User: The target is thioredoxin: MANDINASDWEQKVMNSDKPVVVDFWHEQCVWCQRLNPVYEELSNEYDEASFLKLNGRAGPENMELSQKLGIMGTPTMKIFCQGREVGEIVGFRDKNNLKSEIDNLLGESEECLTQSSKV

The starting nanobody, numbered sequentially: QVQLQESGGGLVQPGGSLRLSCAASGSISSGYTMGWYRQAPGKQREPVAISYSGGYPNYAEPVKGRFTISRDNAQNKVYLQMNSLKPEDTAVYYCWLDSWSLEPPSWGQGTQVTVSS

Predicted starting complex, target first:
Amino acid sequence: MANDINASDWEQKVMNSDKPVVVDFWHEQCVWCQRLNPVYEELSNEYDEASFLKLNGRAGPENMELSQKLGIMGTPTMKIFCQGREVGEIVGFRDKNNLKSEIDNLLGESEECLTQSSKV
Amino acid sequence: QVQLQESGGGLVQPGGSLRLSCAASGSISSGYTMGWYRQAPGKQREPVAISYSGGYPNYAEPVKGRFTISRDNAQNKVYLQMNSLKPEDTAVYYCWLDSWSLEPPSWGQGTQVTVSS
């Protein structure tokens, strides 16, 4: 299940997470975000070892400022964090199989992710 | 405030080609996405193609393989090369720009594309 967060949640839910974190940066006027939503929600239910979060960049100036500092330039953008460090990003819409493959590759390539919560 | 100006629409026969162009001007903040939507008579405006500042573009299924979006970041322009045009592609095509900011997306005035014998 993908959970919405705001900038005030960032430290606790992303930087201090005990699991790898995927964050979907989106907004209501982004049609490709709307197409991604069911894919993202479905994948969020298939990962026990990672947290899937969503941050609406237009839900206030603090969310926008944070996303700009993170280098978000358009939506949808998904960023992956492990042990408080960004390990990769996926820019644009993906279907489920491609999104899963890209997420799995990023999680498997990073030492931060492998030591954080990987069971394998 | 961002202003968008489309050009390149017109009348073309089925199987033909057109190239749309869109120039952005005004107060453009850092980080933006440009693309194209279209609206046929009596239908809702629908996405056609989107060009991110980086990464691969996205295309609507009906146009994949036929349309190509490209971008000139230095001039803040986006192009849509439309090949193998079909009557179903007949619509007003709108340029669109979405800055990563609190401002809503900007829209062009639209350019008519008509695919007819």

Expert: All structures and outcomes here are computed, with no experimental confirmation.

User: True or false: mutating binder threonine 33 to serine and tryptophan 100 to leucine strengthens binding.

Expert: False; predicted binding is essentially unchanged, so neither is kept. Leu100 retains Trp100's contacts with target His27, Gly57, Ile72 and Thr75 but loses Met64, Ser67, Met73 and a backbone hydrogen bond to Gln68. The large ring seems dispensable.

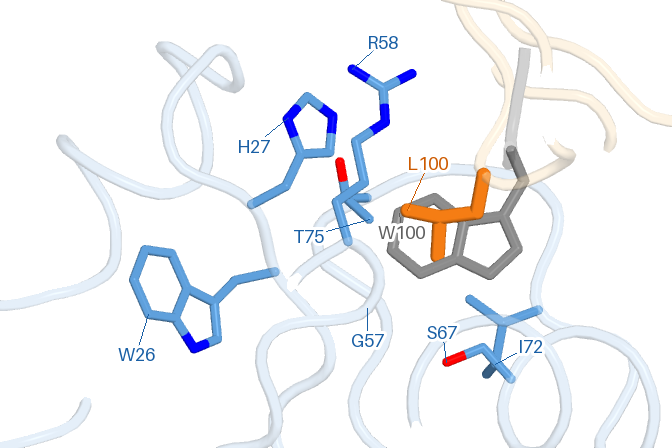
Tryptophan 100 to leucine near target His27 and Ile72, with the old side chain gray, the new orange and target residues blue. These views use one predicted model apiece and draw its polar contacts as dashes; the discussion ignores those that don't recur across predictions.

User: What happens with threonine 33 and tryptophan 100 both changed to tyrosine?

Expert: Predicted binding weakens, with no reliable pose. Thr33 only grazes target Met73 and Gly74, so a ring might crowd them, or Tyr100's hydroxyl may suit its largely nonpolar site poorly.

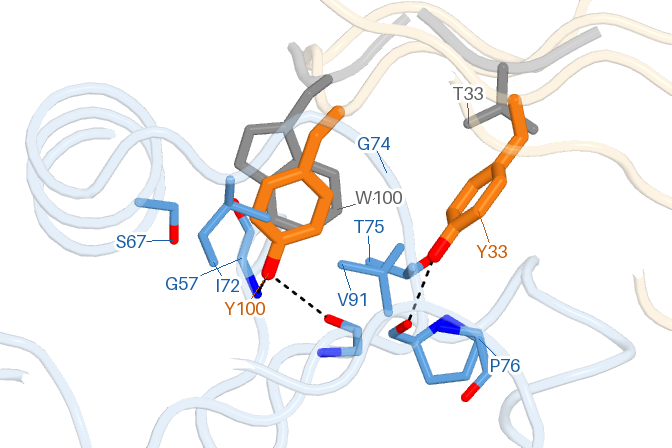
Tyrosines at 33 and 100, with target Ile72, Gly74 and Thr75.

User: I'm considering tyrosine 52 to methionine with serine 53 to alanine. Worth it?

Expert: Probably not; binding is predicted to fall, and the pose is uncertain. The pair removes a ring lying against target Val91 and Gly92 and a hydroxyl near Met73. Either loss could matter.

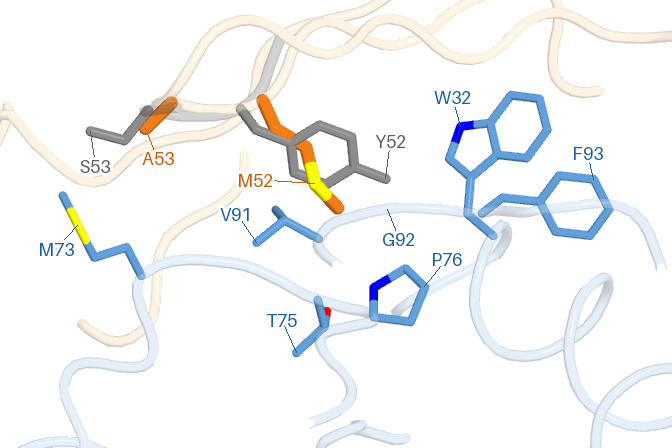
Tyrosine 52 to methionine and serine 53 to alanine, with target Met73, Val91 and Gly92.

User: Does combining glycine 54 to asparagine, tryptophan 100 to leucine and glutamate 103 to proline give tighter binding?

Expert: Yes, far tighter in the prediction, making this the current lead. Asn54 brushes target Val91, and Leu100 forms a backbone hydrogen bond with Met73. Pro103 rests against target Arg58, replacing Glu103's backbone bond, and may stiffen CDR3. Binder Tyr52 and Tyr56 gain hydrogen bonds to target Thr75 and Arg94, respectively. No single mutation can be credited.

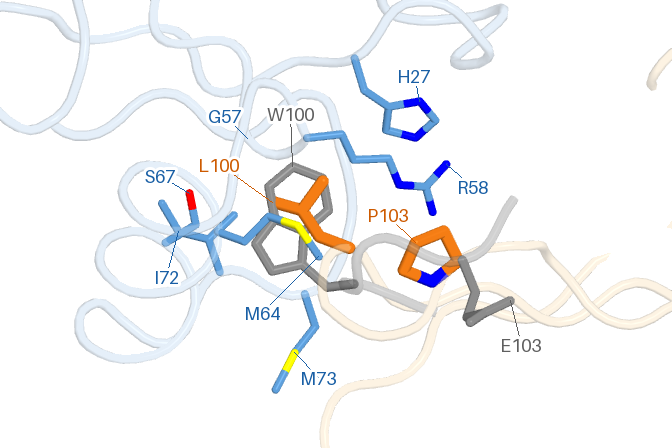
Tryptophan 100 to leucine and glutamate 103 to proline, with target Arg58, Ile72 and Met73.

User: With tyrosine 56 to phenylalanine and leucine 100 to isoleucine, is binding tightened or loosened?

Expert: Seemingly neither in the model, so the current lead stays. Phe56 still lies against target Gly92 and Arg94 but loses the hydrogen bonds to Phe93 and Arg94. Ile100 keeps only Gly57 and Ile72. Those lost contacts appear nonessential.

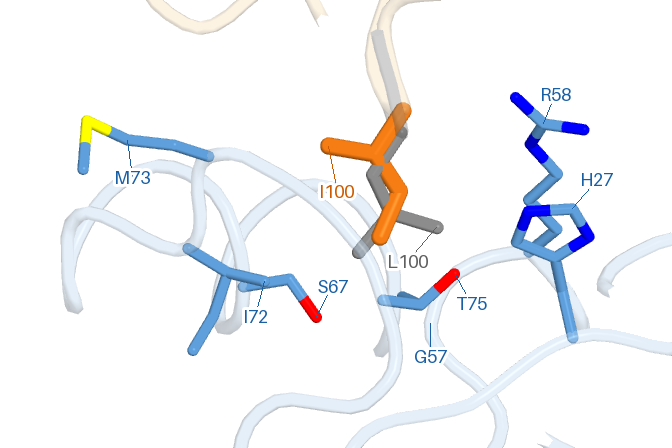
Leucine 100 to isoleucine, with target Gly57 and Ile72.

User: Do threonine 33 to serine and tyrosine 52 to asparagine strengthen or weaken the complex?

Expert: They strengthen it in the prediction, and both are kept. Ser33 grazes target Gly74 as before. Asn52 gives up the ring's packing and its bond to target Thr75, while binder Asn54 settles against target Val91. A smaller neighbor may let the loop seat better.

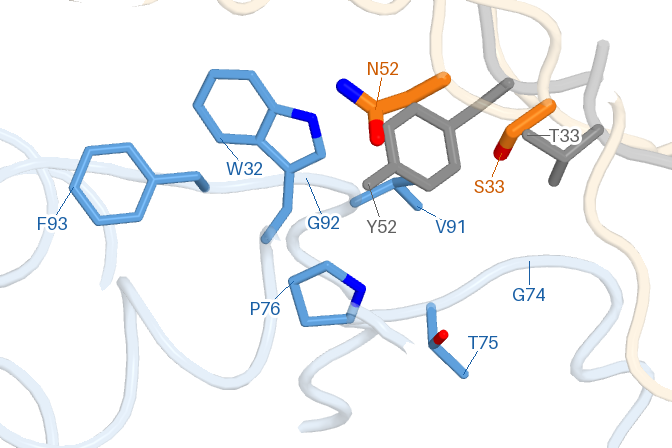
Tyrosine 52 to asparagine and threonine 33 to serine, with target Gly74, Thr75 and Val91.

User: True or false: asparagine 52 to serine with aspartate 98 to glycine strengthens binding.

Expert: False; predicted binding is much weaker, with no dependable pose. Asn52 makes only light contact, but Asp98 hydrogen-bonds to target His27 and forms a salt bridge with Arg58. Glycine's side chain offers neither and may loosen the loop.

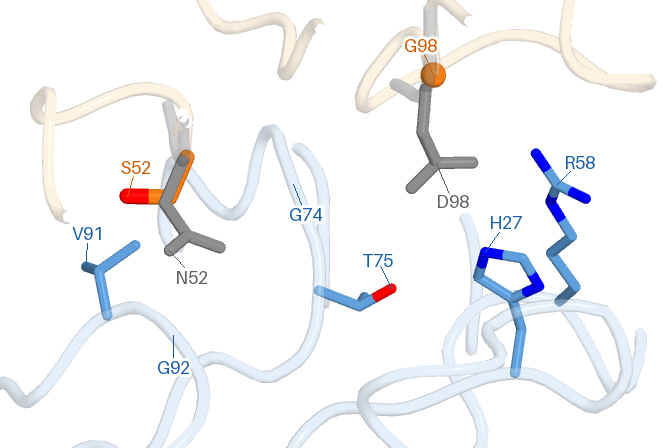
Aspartate 98 to glycine and asparagine 52 to serine, overlaid on the current lead's pose, with target His27 and Arg58.

User: What happens if we go with asparagine 52 to tyrosine and leucine 100 to tryptophan?

Expert: Predicted binding is roughly unchanged, and neither is kept. Tyr52 covers target Pro76, Val91 and Gly92, and Trp100 adds Ser67, but binder Asp98 loses its bond to target His27. The extra bulk brings no evident benefit.

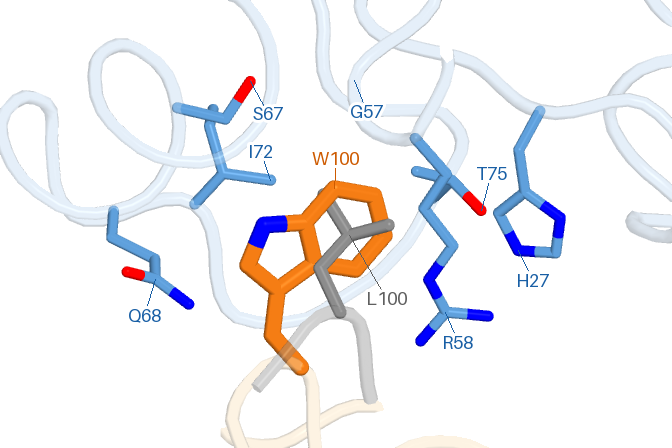
Leucine 100 to tryptophan, with target His27, Ser67 and Ile72.

User: Is serine 53 to leucine with asparagine 58 to aspartate worth trying?

Expert: Probably not; a steep fall is predicted, with no trustworthy pose. Binder Asn58 sits against target Trp32 and hydrogen-bonds to Phe93's backbone. Aspartate would put charge beside those rings and lose a hydrogen-bond donor, while Leu53 may crowd target Gly74.

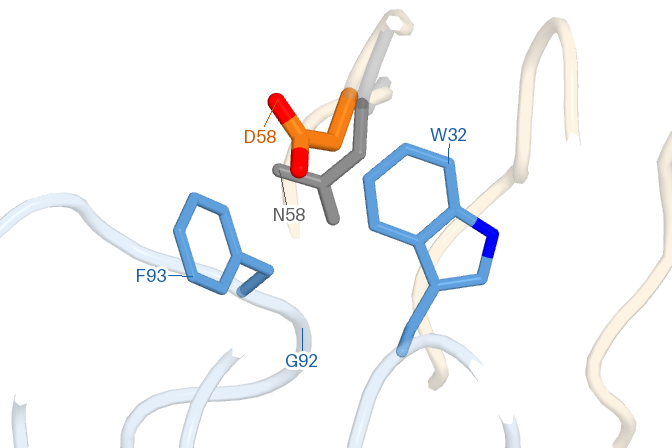
Asparagine 58 to aspartate, overlaid on the current lead's pose, with target Trp32 and Phe93.

User: Does a mutant with asparagine 52 to serine, tyrosine 56 to aspartate and tyrosine 59 to methionine bind more tightly than the current lead?

Expert: No; predicted binding is far weaker and the placement unreliable. Aspartate might pair with target Arg94, but it removes the ring that Tyr56 lays against it. Asn52 and Tyr59 contact the target only lightly, though they could matter too.

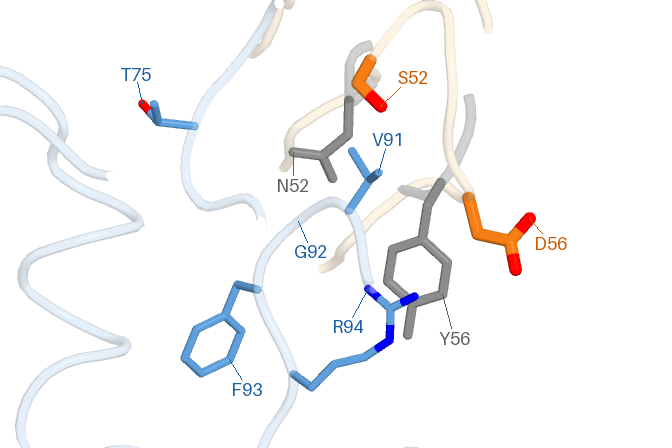
Tyrosine 56 to aspartate and asparagine 52 to serine, with target Gly92 and Arg94.

User: Do asparagine 52 to tyrosine, tyrosine 56 to glutamate and asparagine 58 to tryptophan tighten or loosen binding?

Expert: They loosen it greatly in the model, leaving no credible pose. Tyr52 is tolerated earlier, so suspicion falls on losing the ring against target Arg94, or on replacing the amide beside Trp32 and Phe93 with something bulky.

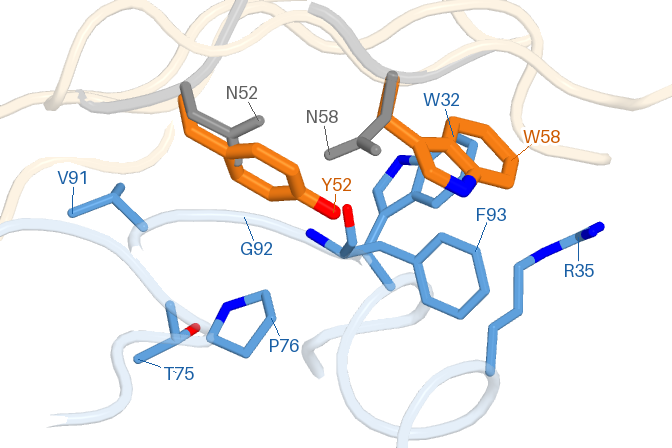
Asparagine 52 to tyrosine and asparagine 58 to tryptophan, overlaid on the current lead's pose, with target Trp32 and Phe93.

User: Does serine 30 to alanine with serine 99 to aspartate strengthen or weaken the complex?

Expert: It is predicted to weaken it sharply. Asp99 keeps the backbone bond to target Arg58, and Ala30 loses only a glancing contact with Met73. The contacts don't explain the drop.

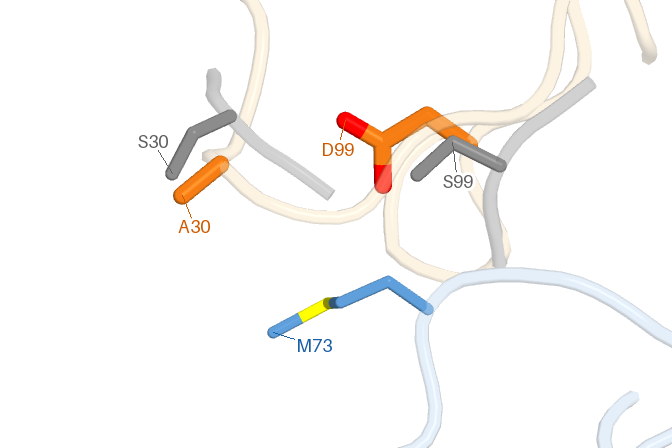
Serine 99 to aspartate and serine 30 to alanine, with target Met73.

User: True or false: asparagine 52 to glutamate, asparagine 58 to aspartate and aspartate 98 to asparagine strengthen binding.

Expert: False; predicted binding falls far, with no settled pose. The mutant places acids near target Val91 and Trp32, which are largely nonpolar, and neutralizes the partner of target Arg58. Any of these could be responsible.

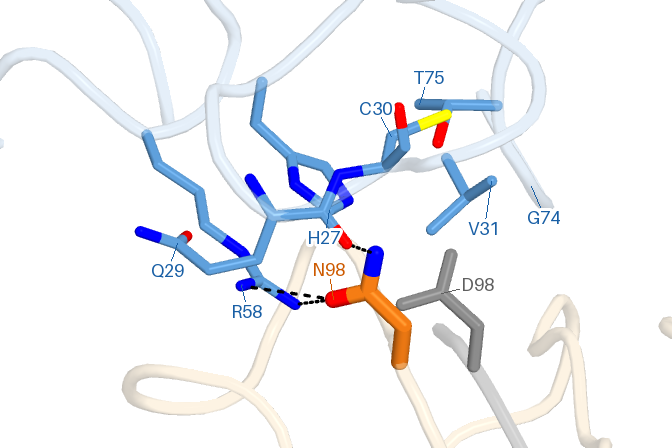
Aspartate 98 to asparagine, with target His27, Arg58 and Thr75.

User: What happens with serine 30 to valine and serine 101 to glutamine?

Expert: Predicted binding improves, and this becomes the current lead. Val30 makes no lasting contact. Unlike serine, Gln101 reaches target Gln68 and Met73 and hydrogen-bonds to Ile72's backbone, a plausible but unisolated benefit. Binder Ser53 gains a bond to target Gly74's backbone, and Asp98 trades its salt bridge for a bond to target Thr75's backbone.

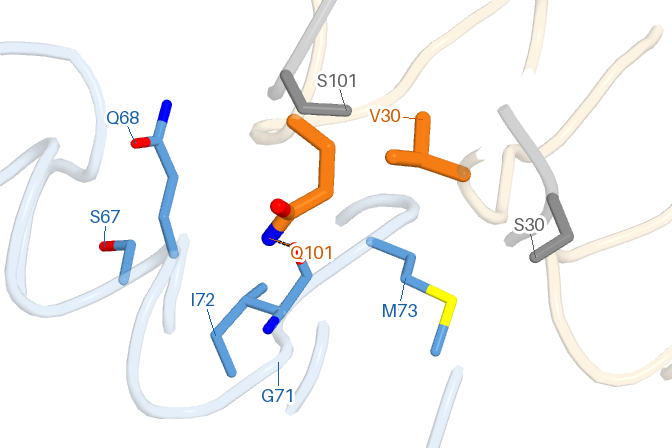
Serine 101 to glutamine and serine 30 to valine, with target Gln68, Ile72 and Met73.

User: I'm thinking about valine 30 to serine with asparagine 52 to tyrosine. Worth it?

Expert: Probably not; binding is predicted to fall. Tyr52 adds contact with target Pro76 and Val91, Ser30 brushes Met73, and Asp98's salt bridge returns. However, the bonds to the target's Gly74 and Thr75 backbone vanish, suggesting they matter more here.

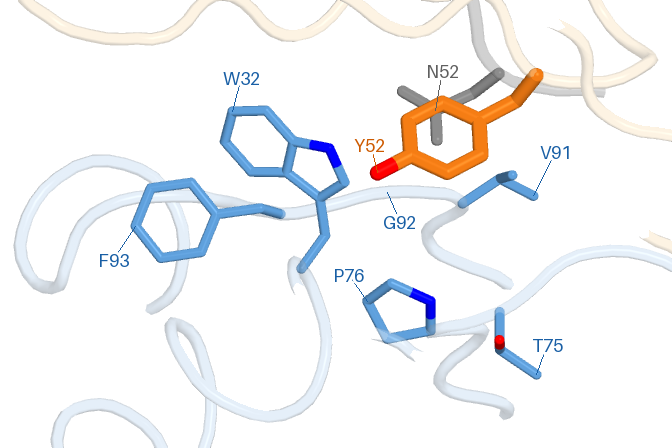
Asparagine 52 to tyrosine, with target Pro76, Val91 and Gly92.

User: Does asparagine 54 to phenylalanine with serine 99 to histidine bind more tightly than the current lead?

Expert: No; predicted binding is much weaker, with no convincing pose. Asn54 rests on target Val91, and Ser99's backbone bonds to target Arg58. Either site may lack room for a ring.

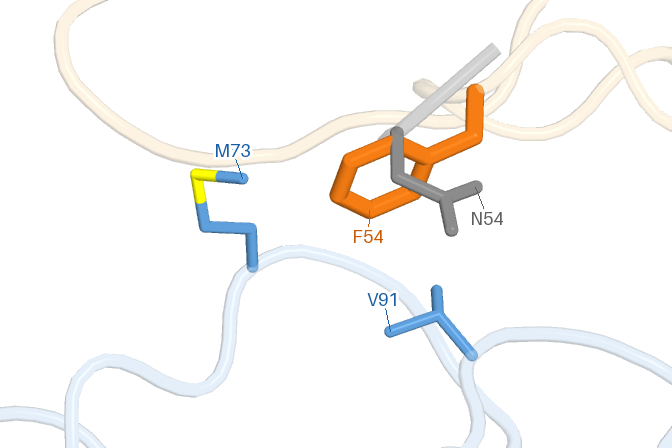
Asparagine 54 to phenylalanine, with target Met73 and Val91.

User: Which design is best overall, and what does this target want?

Expert: The best carries Val30, Ser33, Asn52, Asn54, Leu100, Gln101 and Pro103, and is predicted to bind far better than the start: QVQLQESGGGLVQPGGSLRLSCAASGSISVGYSMGWYRQAPGKQREPVAISNSNGYPNYAEPVKGRFTISRDNAQNKVYLQMNSLKPEDTAVYYCWLDSLQLPPPSWGQGTQVTVSS

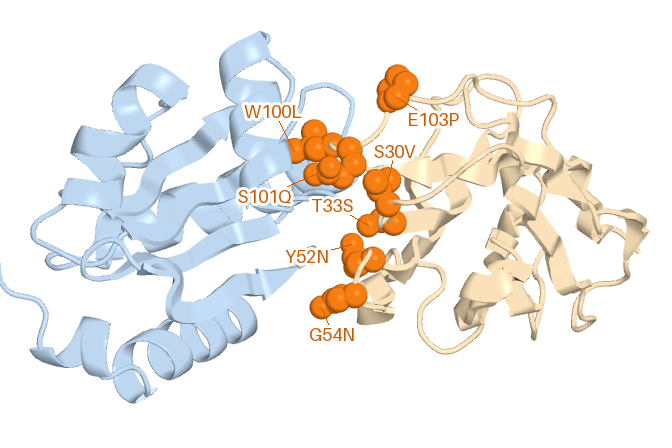
The final complex, with the target pale blue, the binder pale orange and mutated side chains as orange spheres.

The predictions favor a hydrophobic residue at binder position 100, against target His27, Gly57 and Ile72; leucine suffices. Around it, they favor polar side chains that reach the target's backbone: Ser53 to Gly74, Asp98 to Thr75 and Gln101 to Ile72. Binder Tyr37, Pro47 and Ile50 cover target Val31 and Trp32, with the Asn58 amide alongside. Compact asparagines at 52 and 54 and an aromatic ring at 56 suit target Val91, Gly92 and Arg94.

They disfavor mutants with acids at binder 52, 56 or 58, bulk at 53, 54 or 58, or replacements for Asp98 or Ser99, although each such mutation is seen only in combination.